# Side-chain substitutions in a minibinder against TrbC

The site on TrbC, a pilin assembly protein of the type-F conjugative transfer system, poses a mixed chemical problem. A binder has to cover nonpolar side chains, satisfy exposed backbone groups and accommodate nearby charges, all with one chain. Every structure and outcome described here is computed, and none has been measured.

Target sequence: MKKSLVPLFAGITAVMNVQAQGLQVDSTVNETAYFLSASVPEKDLAMLMKAAEEHDIPVYFRGLISDSMEKTAKYIMYMVTTYRVKGIQIDPVRFDRYGVKQVPALVKKCGDRFDIVYGNIALKQAIEMINTRGECNFTE

Starting 66-residue minibinder: QKKELRKIFKDYLENNDLDEEIVKEDEKLMEDFLKVADKQGLKDVPQISPSEIILEDKDGTEIHFQ

Computed backbone of the complex, before any changes:
Amino acid sequence: MKKSLVPLFAGITAVMNVQAQGLQVDSTVNETAYFLSASVPEKDLAMLMKAAEEHDIPVYFRGLISDSMEKTAKYIMYMVTTYRVKGIQIDPVRFDRYGVKQVPALVKKCGDRFDIVYGNIALKQAIEMINTRGECNFTE
Amino acid sequence: QKKELRKIFKDYLENNDLDEEIVKEDEKLMEDFLKVADKQGLKDVPQISPSEIILEDKDGTEIHFQ
């Protein structure tokens, strides 16, 4: 029966297409996301994370440092306890969704489009660059 | 794995004489670690060159600022 095979494959395909391939689950959903990693010097990293908190923008790390859960946990604990930063999330799917290749990276998504600003610049400047030169020139 | 992560956090706090209240109940972080624990080979993402600023769109079109 075509419908019995189609629901299984369509369910898998729809989930994978909606979630994994650089496209949003819902093309009408907007988001702003800030991507960082341990490759950024820790004082700069703390300053950028605090700026993201002030702008109410979530911060994402890709995953494990040196493929080690222990090193990653210790690094994050060090940053939290030393600099009192908040809002660290680990989400490799979001990195893959937008093809984030370098950090710091600010992404603004509007529907099925998005802009990325790469650069060690003030978060406010990155937002303004998208708002003046990007495709997702909306105010959130 | 959740138990192992709690032990890592607890050991860090004890080894540095820190109050557990600083990071108490960070369940979101634990859930995120559990999601990535089964994925090996996830590389850390490199920092862009300090002098580079790039605006890129979905299609990969880039504007370089200097």

## Q to S at position 47

Changing Q to S at position 47 is predicted to be neutral. Both versions of this binder loop residue touch target S39 and V40. Serine adds a hydrogen bond to the S39 backbone without evident benefit, so the starting design stays.

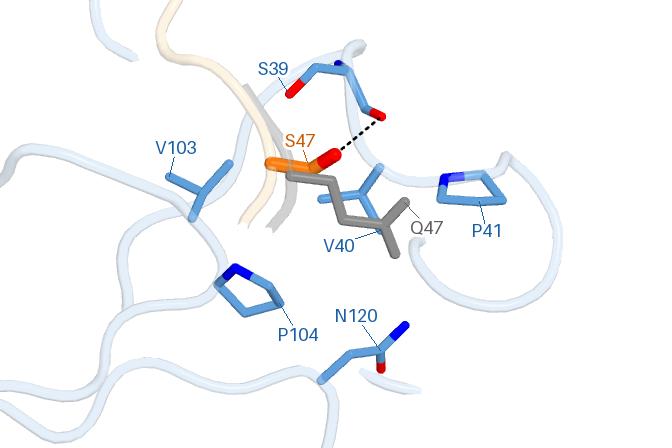
Q to S at position 47 near target S39 and V40, with the old side chain gray, the new one orange and target residues blue. Throughout, dashed lines are the polar contacts of just the one model drawn; a bond that most other predictions lack is treated as absent in the text.

## N to D at position 15, E to L at position 27

With N to D at position 15 and E to L at position 27, the mutant is expected to be a stronger binder. Position 15 makes no lasting target contact in either form. In the second helix, L27 reaches target M77, which glutamate did not, and binder M30 gains contacts with target I76 and M77. Better nonpolar packing is a plausible cause, though neither substitution is tested alone. Both carry forward.

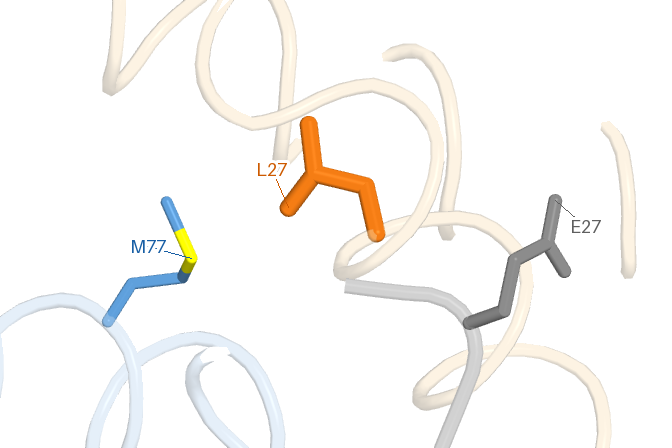
E to L at position 27 beside target M77, with the old binder overlaid on the new pose.

## E to D at position 4

No appreciable change is predicted for E to D at position 4. The shorter side chain, in the first helix, no longer approaches the like charge of target E70, but that repulsion apparently costs little. E4 stays.

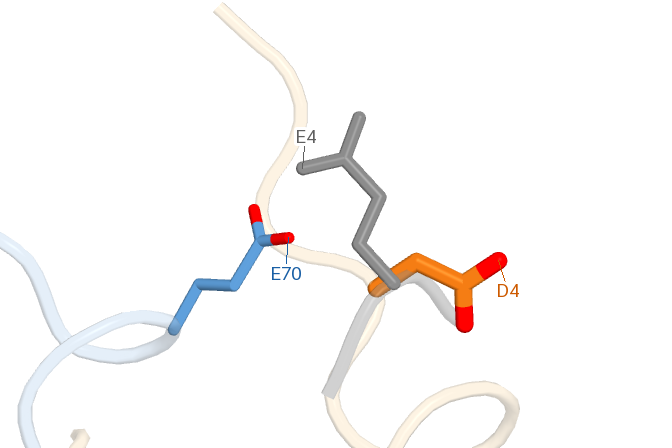
E to D at position 4, with target E70.

## F to M at position 33

The substitution of F to M at position 33 is predicted to be beneficial. In the model of the best design so far, this second-helix ring lies against target M16, whereas methionine meets target I90. A flexible side chain may fit this arrangement better, and M33 is adopted.

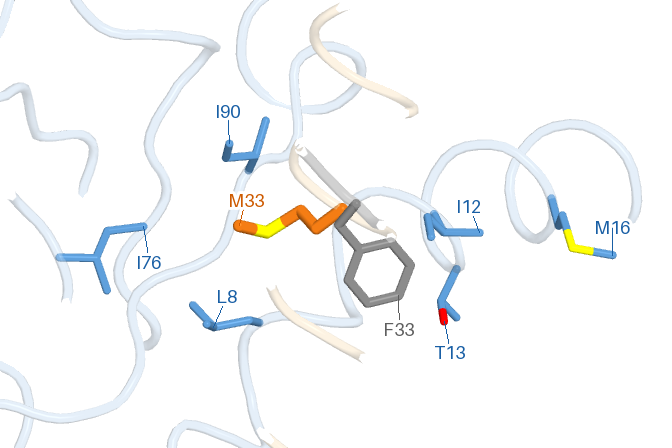
F to M at position 33, with target M16, I76 and I90.

## L to W at position 42, L to A at position 55

Combining L to W at position 42 with L to A at position 55 is expected to give a weaker binder. In the binder loop, W42 keeps the backbone hydrogen bond to target L64 and adds contact with I90. In the first strand, A55 loses leucine's packing against target R133. Either that loss or tryptophan's bulk could be responsible, and both substitutions are dropped.

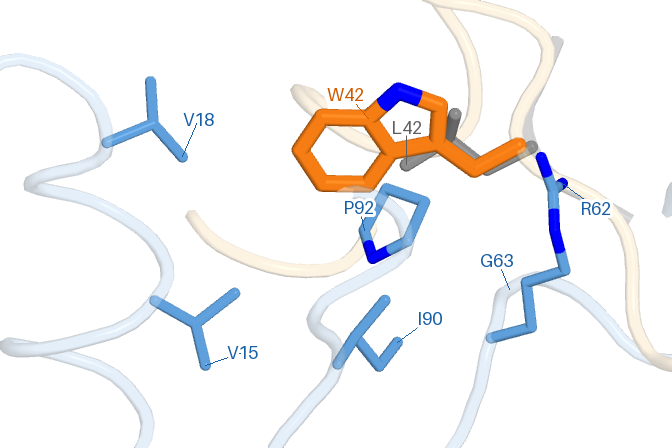
L to W at position 42, with target R62, I90 and P92.

## D to I at position 26

A stronger binder is expected from D to I at position 26. Aspartate in this second-helix position hardly reaches the target, while isoleucine rests against target M77, whose nonpolar side chain probably favors a hydrocarbon neighbor over a charge. The pose also shifts, and binder Y12 gains hydrogen bonds to target T81 and the M77 backbone. This becomes the best design so far.

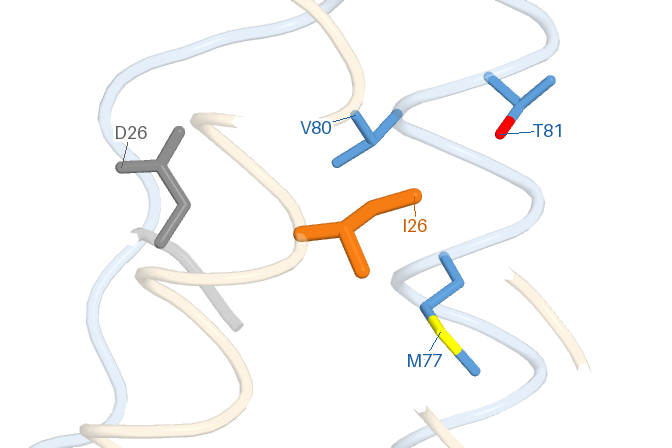
D to I at position 26 near target M77, V80 and T81, with the old binder overlaid on the new pose.

## D to S at position 32

Changing D to S at position 32 is predicted to be neutral. Either residue hydrogen-bonds from the second helix to the backbone of target I90, suggesting that the charge is dispensable. D32 stays.

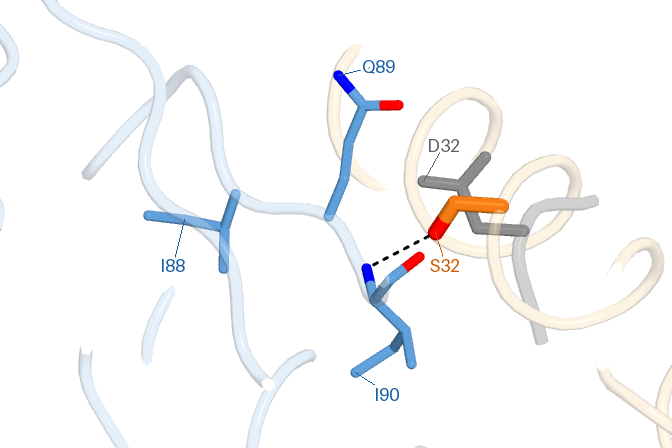
D to S at position 32, with target I88, Q89 and I90.

## F to R at position 9

The F to R substitution at position 9 is predicted to be strongly deleterious. Phenylalanine in the first helix covers target A73 and M77. Arginine finds no stable contact, and binder Y12 loses both hydrogen bonds. A charged group seems poorly suited to this nonpolar patch, so F9 is retained.

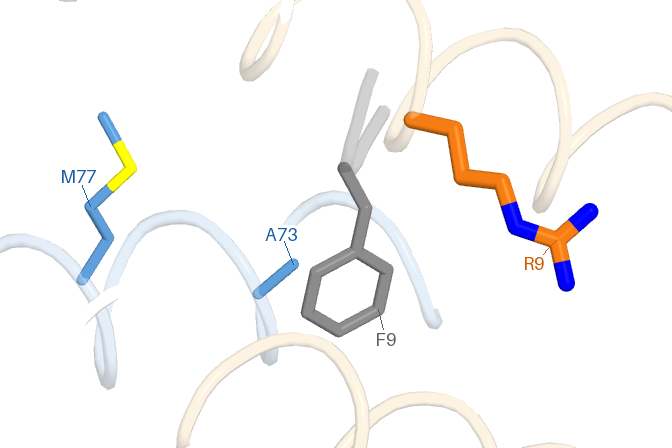
F to R at position 9, with target A73 and M77.

## I to Y at position 26, I to E at position 63

The mutant with I to Y at position 26 and I to E at position 63 is expected to be a much weaker binder. Y26 still touches target M77, and E63, in the second strand, gains a salt bridge to target R133. However, binder D19 and E21 lose their salt bridges to target R84. The larger ring may displace its neighbors, but the two effects cannot be separated. Neither substitution is kept.

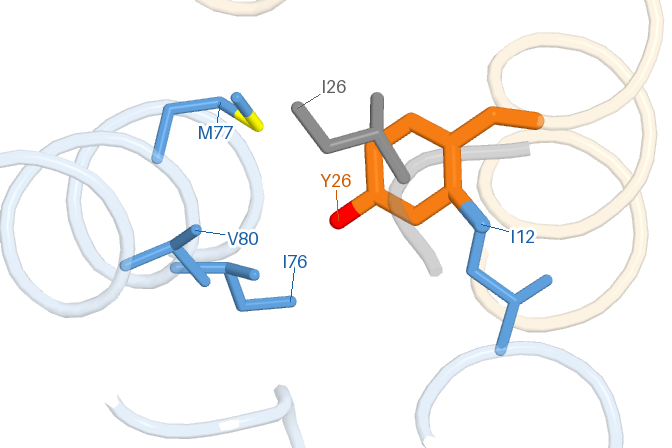
I to Y at position 26 near target I12 and M77, with the old binder overlaid on the new pose.

## K to H at position 28, Q to H at position 47, P to H at position 50

Together, K to H at position 28, Q to H at position 47 and P to H at position 50 are predicted to be neutral. Positions 28 and 50 only graze the target before and after. H47 preserves glutamine's contacts with target S39, V40 and N120 and adds P41. The best design so far is unchanged.

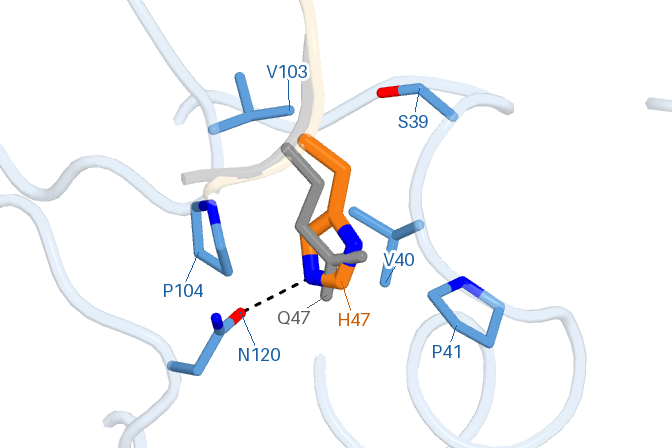
Q to H at position 47, with target S39, V40, P41 and N120.

## D to S at position 32, M to F at position 33, Q to L at position 47

The combination of D to S at position 32, M to F at position 33 and Q to L at position 47 is predicted to be beneficial. S32 keeps the hydrogen bond to the target I90 backbone. M33 by now touches target M69, T72 and A73, and phenylalanine extends that coverage to I76 and I90. L47 gives up glutamine's hydrogen bonds and touches only target S39.

Methionine was favored at position 33 earlier, so the preference may depend on the surroundings, or the other substitutions may supply the gain. All three carry forward.

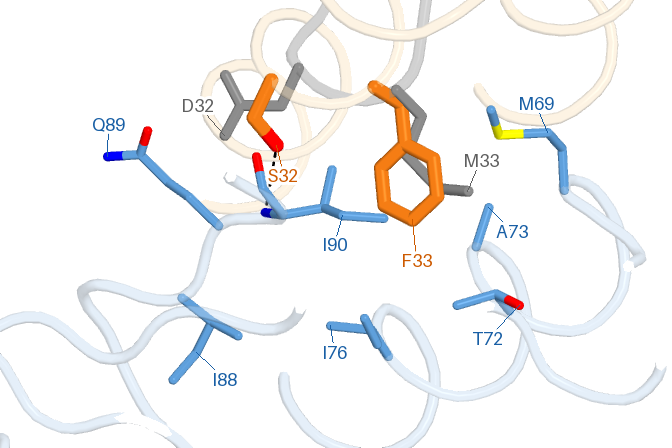
M to F at position 33 and D to S at position 32, with target M69, T72, A73, I76 and I90.

## I to V at position 8

Predicted binding is about the same with I to V at position 8. The smaller side chain still reaches target E70 and K74 from the first helix, so the extra carbon appears unnecessary. I8 stays.

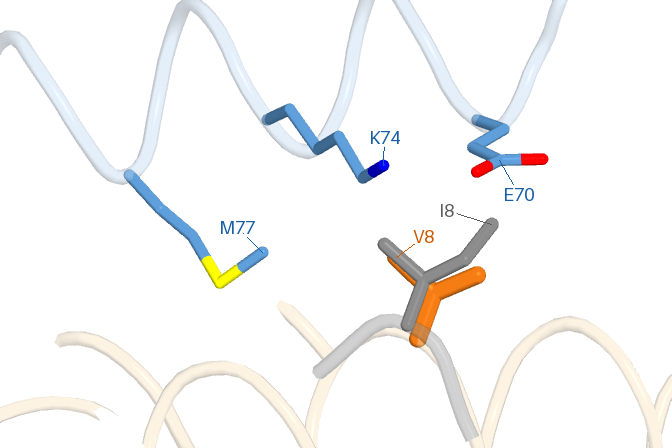
I to V at position 8, with target E70 and K74.

## Y to H at position 12, E to R at position 21, L to A at position 42

A weaker binder is expected from Y to H at position 12, E to R at position 21 and L to A at position 42. H12 keeps the hydrogen bond to target T81 but loses the one to the M77 backbone. R21 replaces salt bridges to target R84 and K86 with a positive charge near R84. A42 loses its packing and backbone bond with target L64. Any of these could contribute, and none is kept.

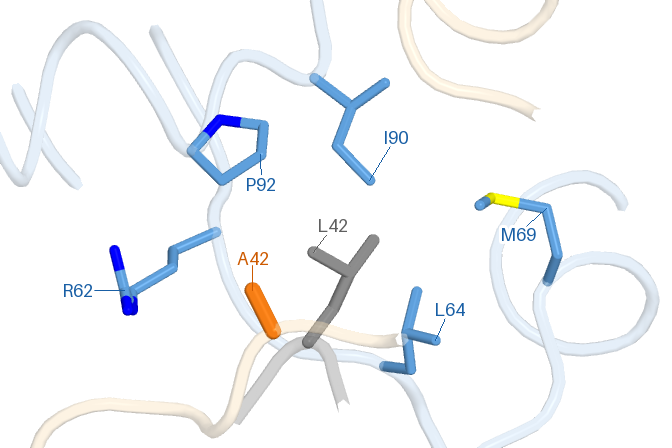
L to A at position 42, with target L64 and P92.

## K to Y at position 39

Changing K to Y at position 39 is predicted to be neutral. Tyrosine in this loop lies against target P92 and V93, which lysine only brushes. The contacts do not explain why the added packing brings no gain, and K39 remains.

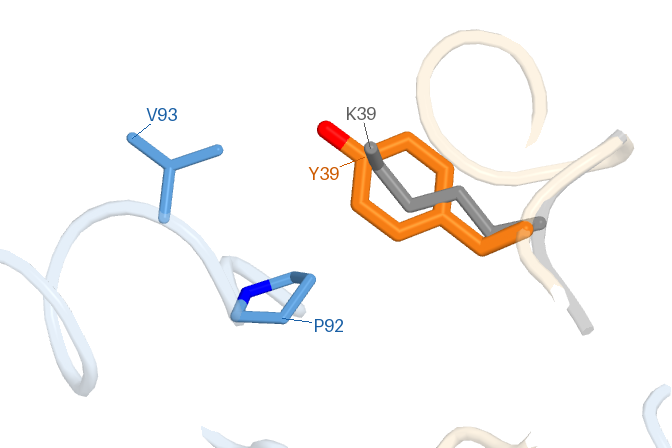
K to Y at position 39, with target P92 and V93.

## F to Y at position 65

The mutant with F to Y at position 65 is expected to bind about as well as the best design so far. Either ring meets target M129 from the second strand. Tyrosine adds a hydrogen bond to target R133, which may merely replace one to water. F65 stays.

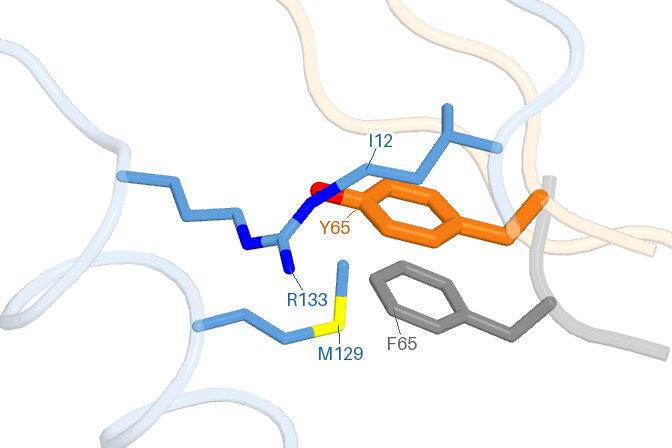
F to Y at position 65, with target M129 and R133.

## F to Y at position 9, I to L at position 48, L to Q at position 55

Making F to Y at position 9, I to L at position 48 and L to Q at position 55 together is predicted to be strongly deleterious. Y9 keeps its contacts with target A73 and M77. L48 loses target Y118, G119 and the backbone bond to V103, while Q55 loses target D115 and R133. The pose shifts as well. Disruption of the loop and strand is a likely cause, though no single substitution can be blamed, and all are discarded.

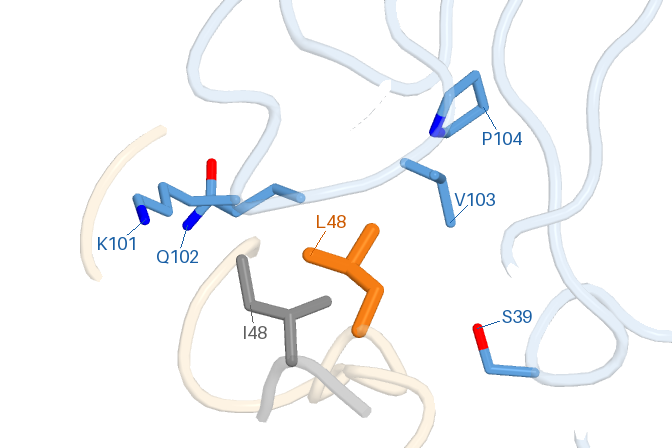
I to L at position 48 near target Q102 and V103, with the old binder overlaid on the new pose.

## The final design and what TrbC wants

The overall best is the mutant that introduces S32, F33 and L47, and it is expected to be a much stronger binder than the start. It differs from the start at D15, I26, L27, S32 and L47.

Final sequence: QKKELRKIFKDYLEDNDLDEEIVKEILKLMESFLKVADKQGLKDVPLISPSEIILEDKDGTEIHFQ

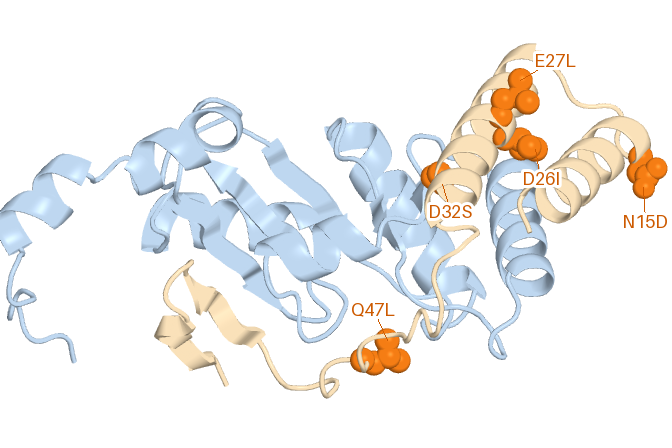
The final complex, with the target pale blue, the binder pale orange and side chains that differ from the start as orange spheres.

The predictions favor nonpolar side chains against the target helix bearing A73, I76 and M77. Binder F9 and I26 have the clearest support, and position 33 takes phenylalanine or methionine, apparently depending on context. Nearby, binder Y12 supplies hydrogen bonds, and acidic D19 and E21 pair with target R84.

Along the binder's loop and first strand, the models favor aliphatic L42, I48 and L55, alongside backbone pairing with target V103, I116 and Y118, although this evidence comes from combined substitutions. Binder positions 4, 8, 32, 39, 47 and 65 tolerate the single changes tried.

The predictions disfavor arginine at position 9 and aspartate at 26, as well as combinations that put large rings at 26 or 42, reverse the charge at 21, or remove leucine from 42 or 55. An added hydrogen bond or salt bridge is not enough on its own to expect stronger binding.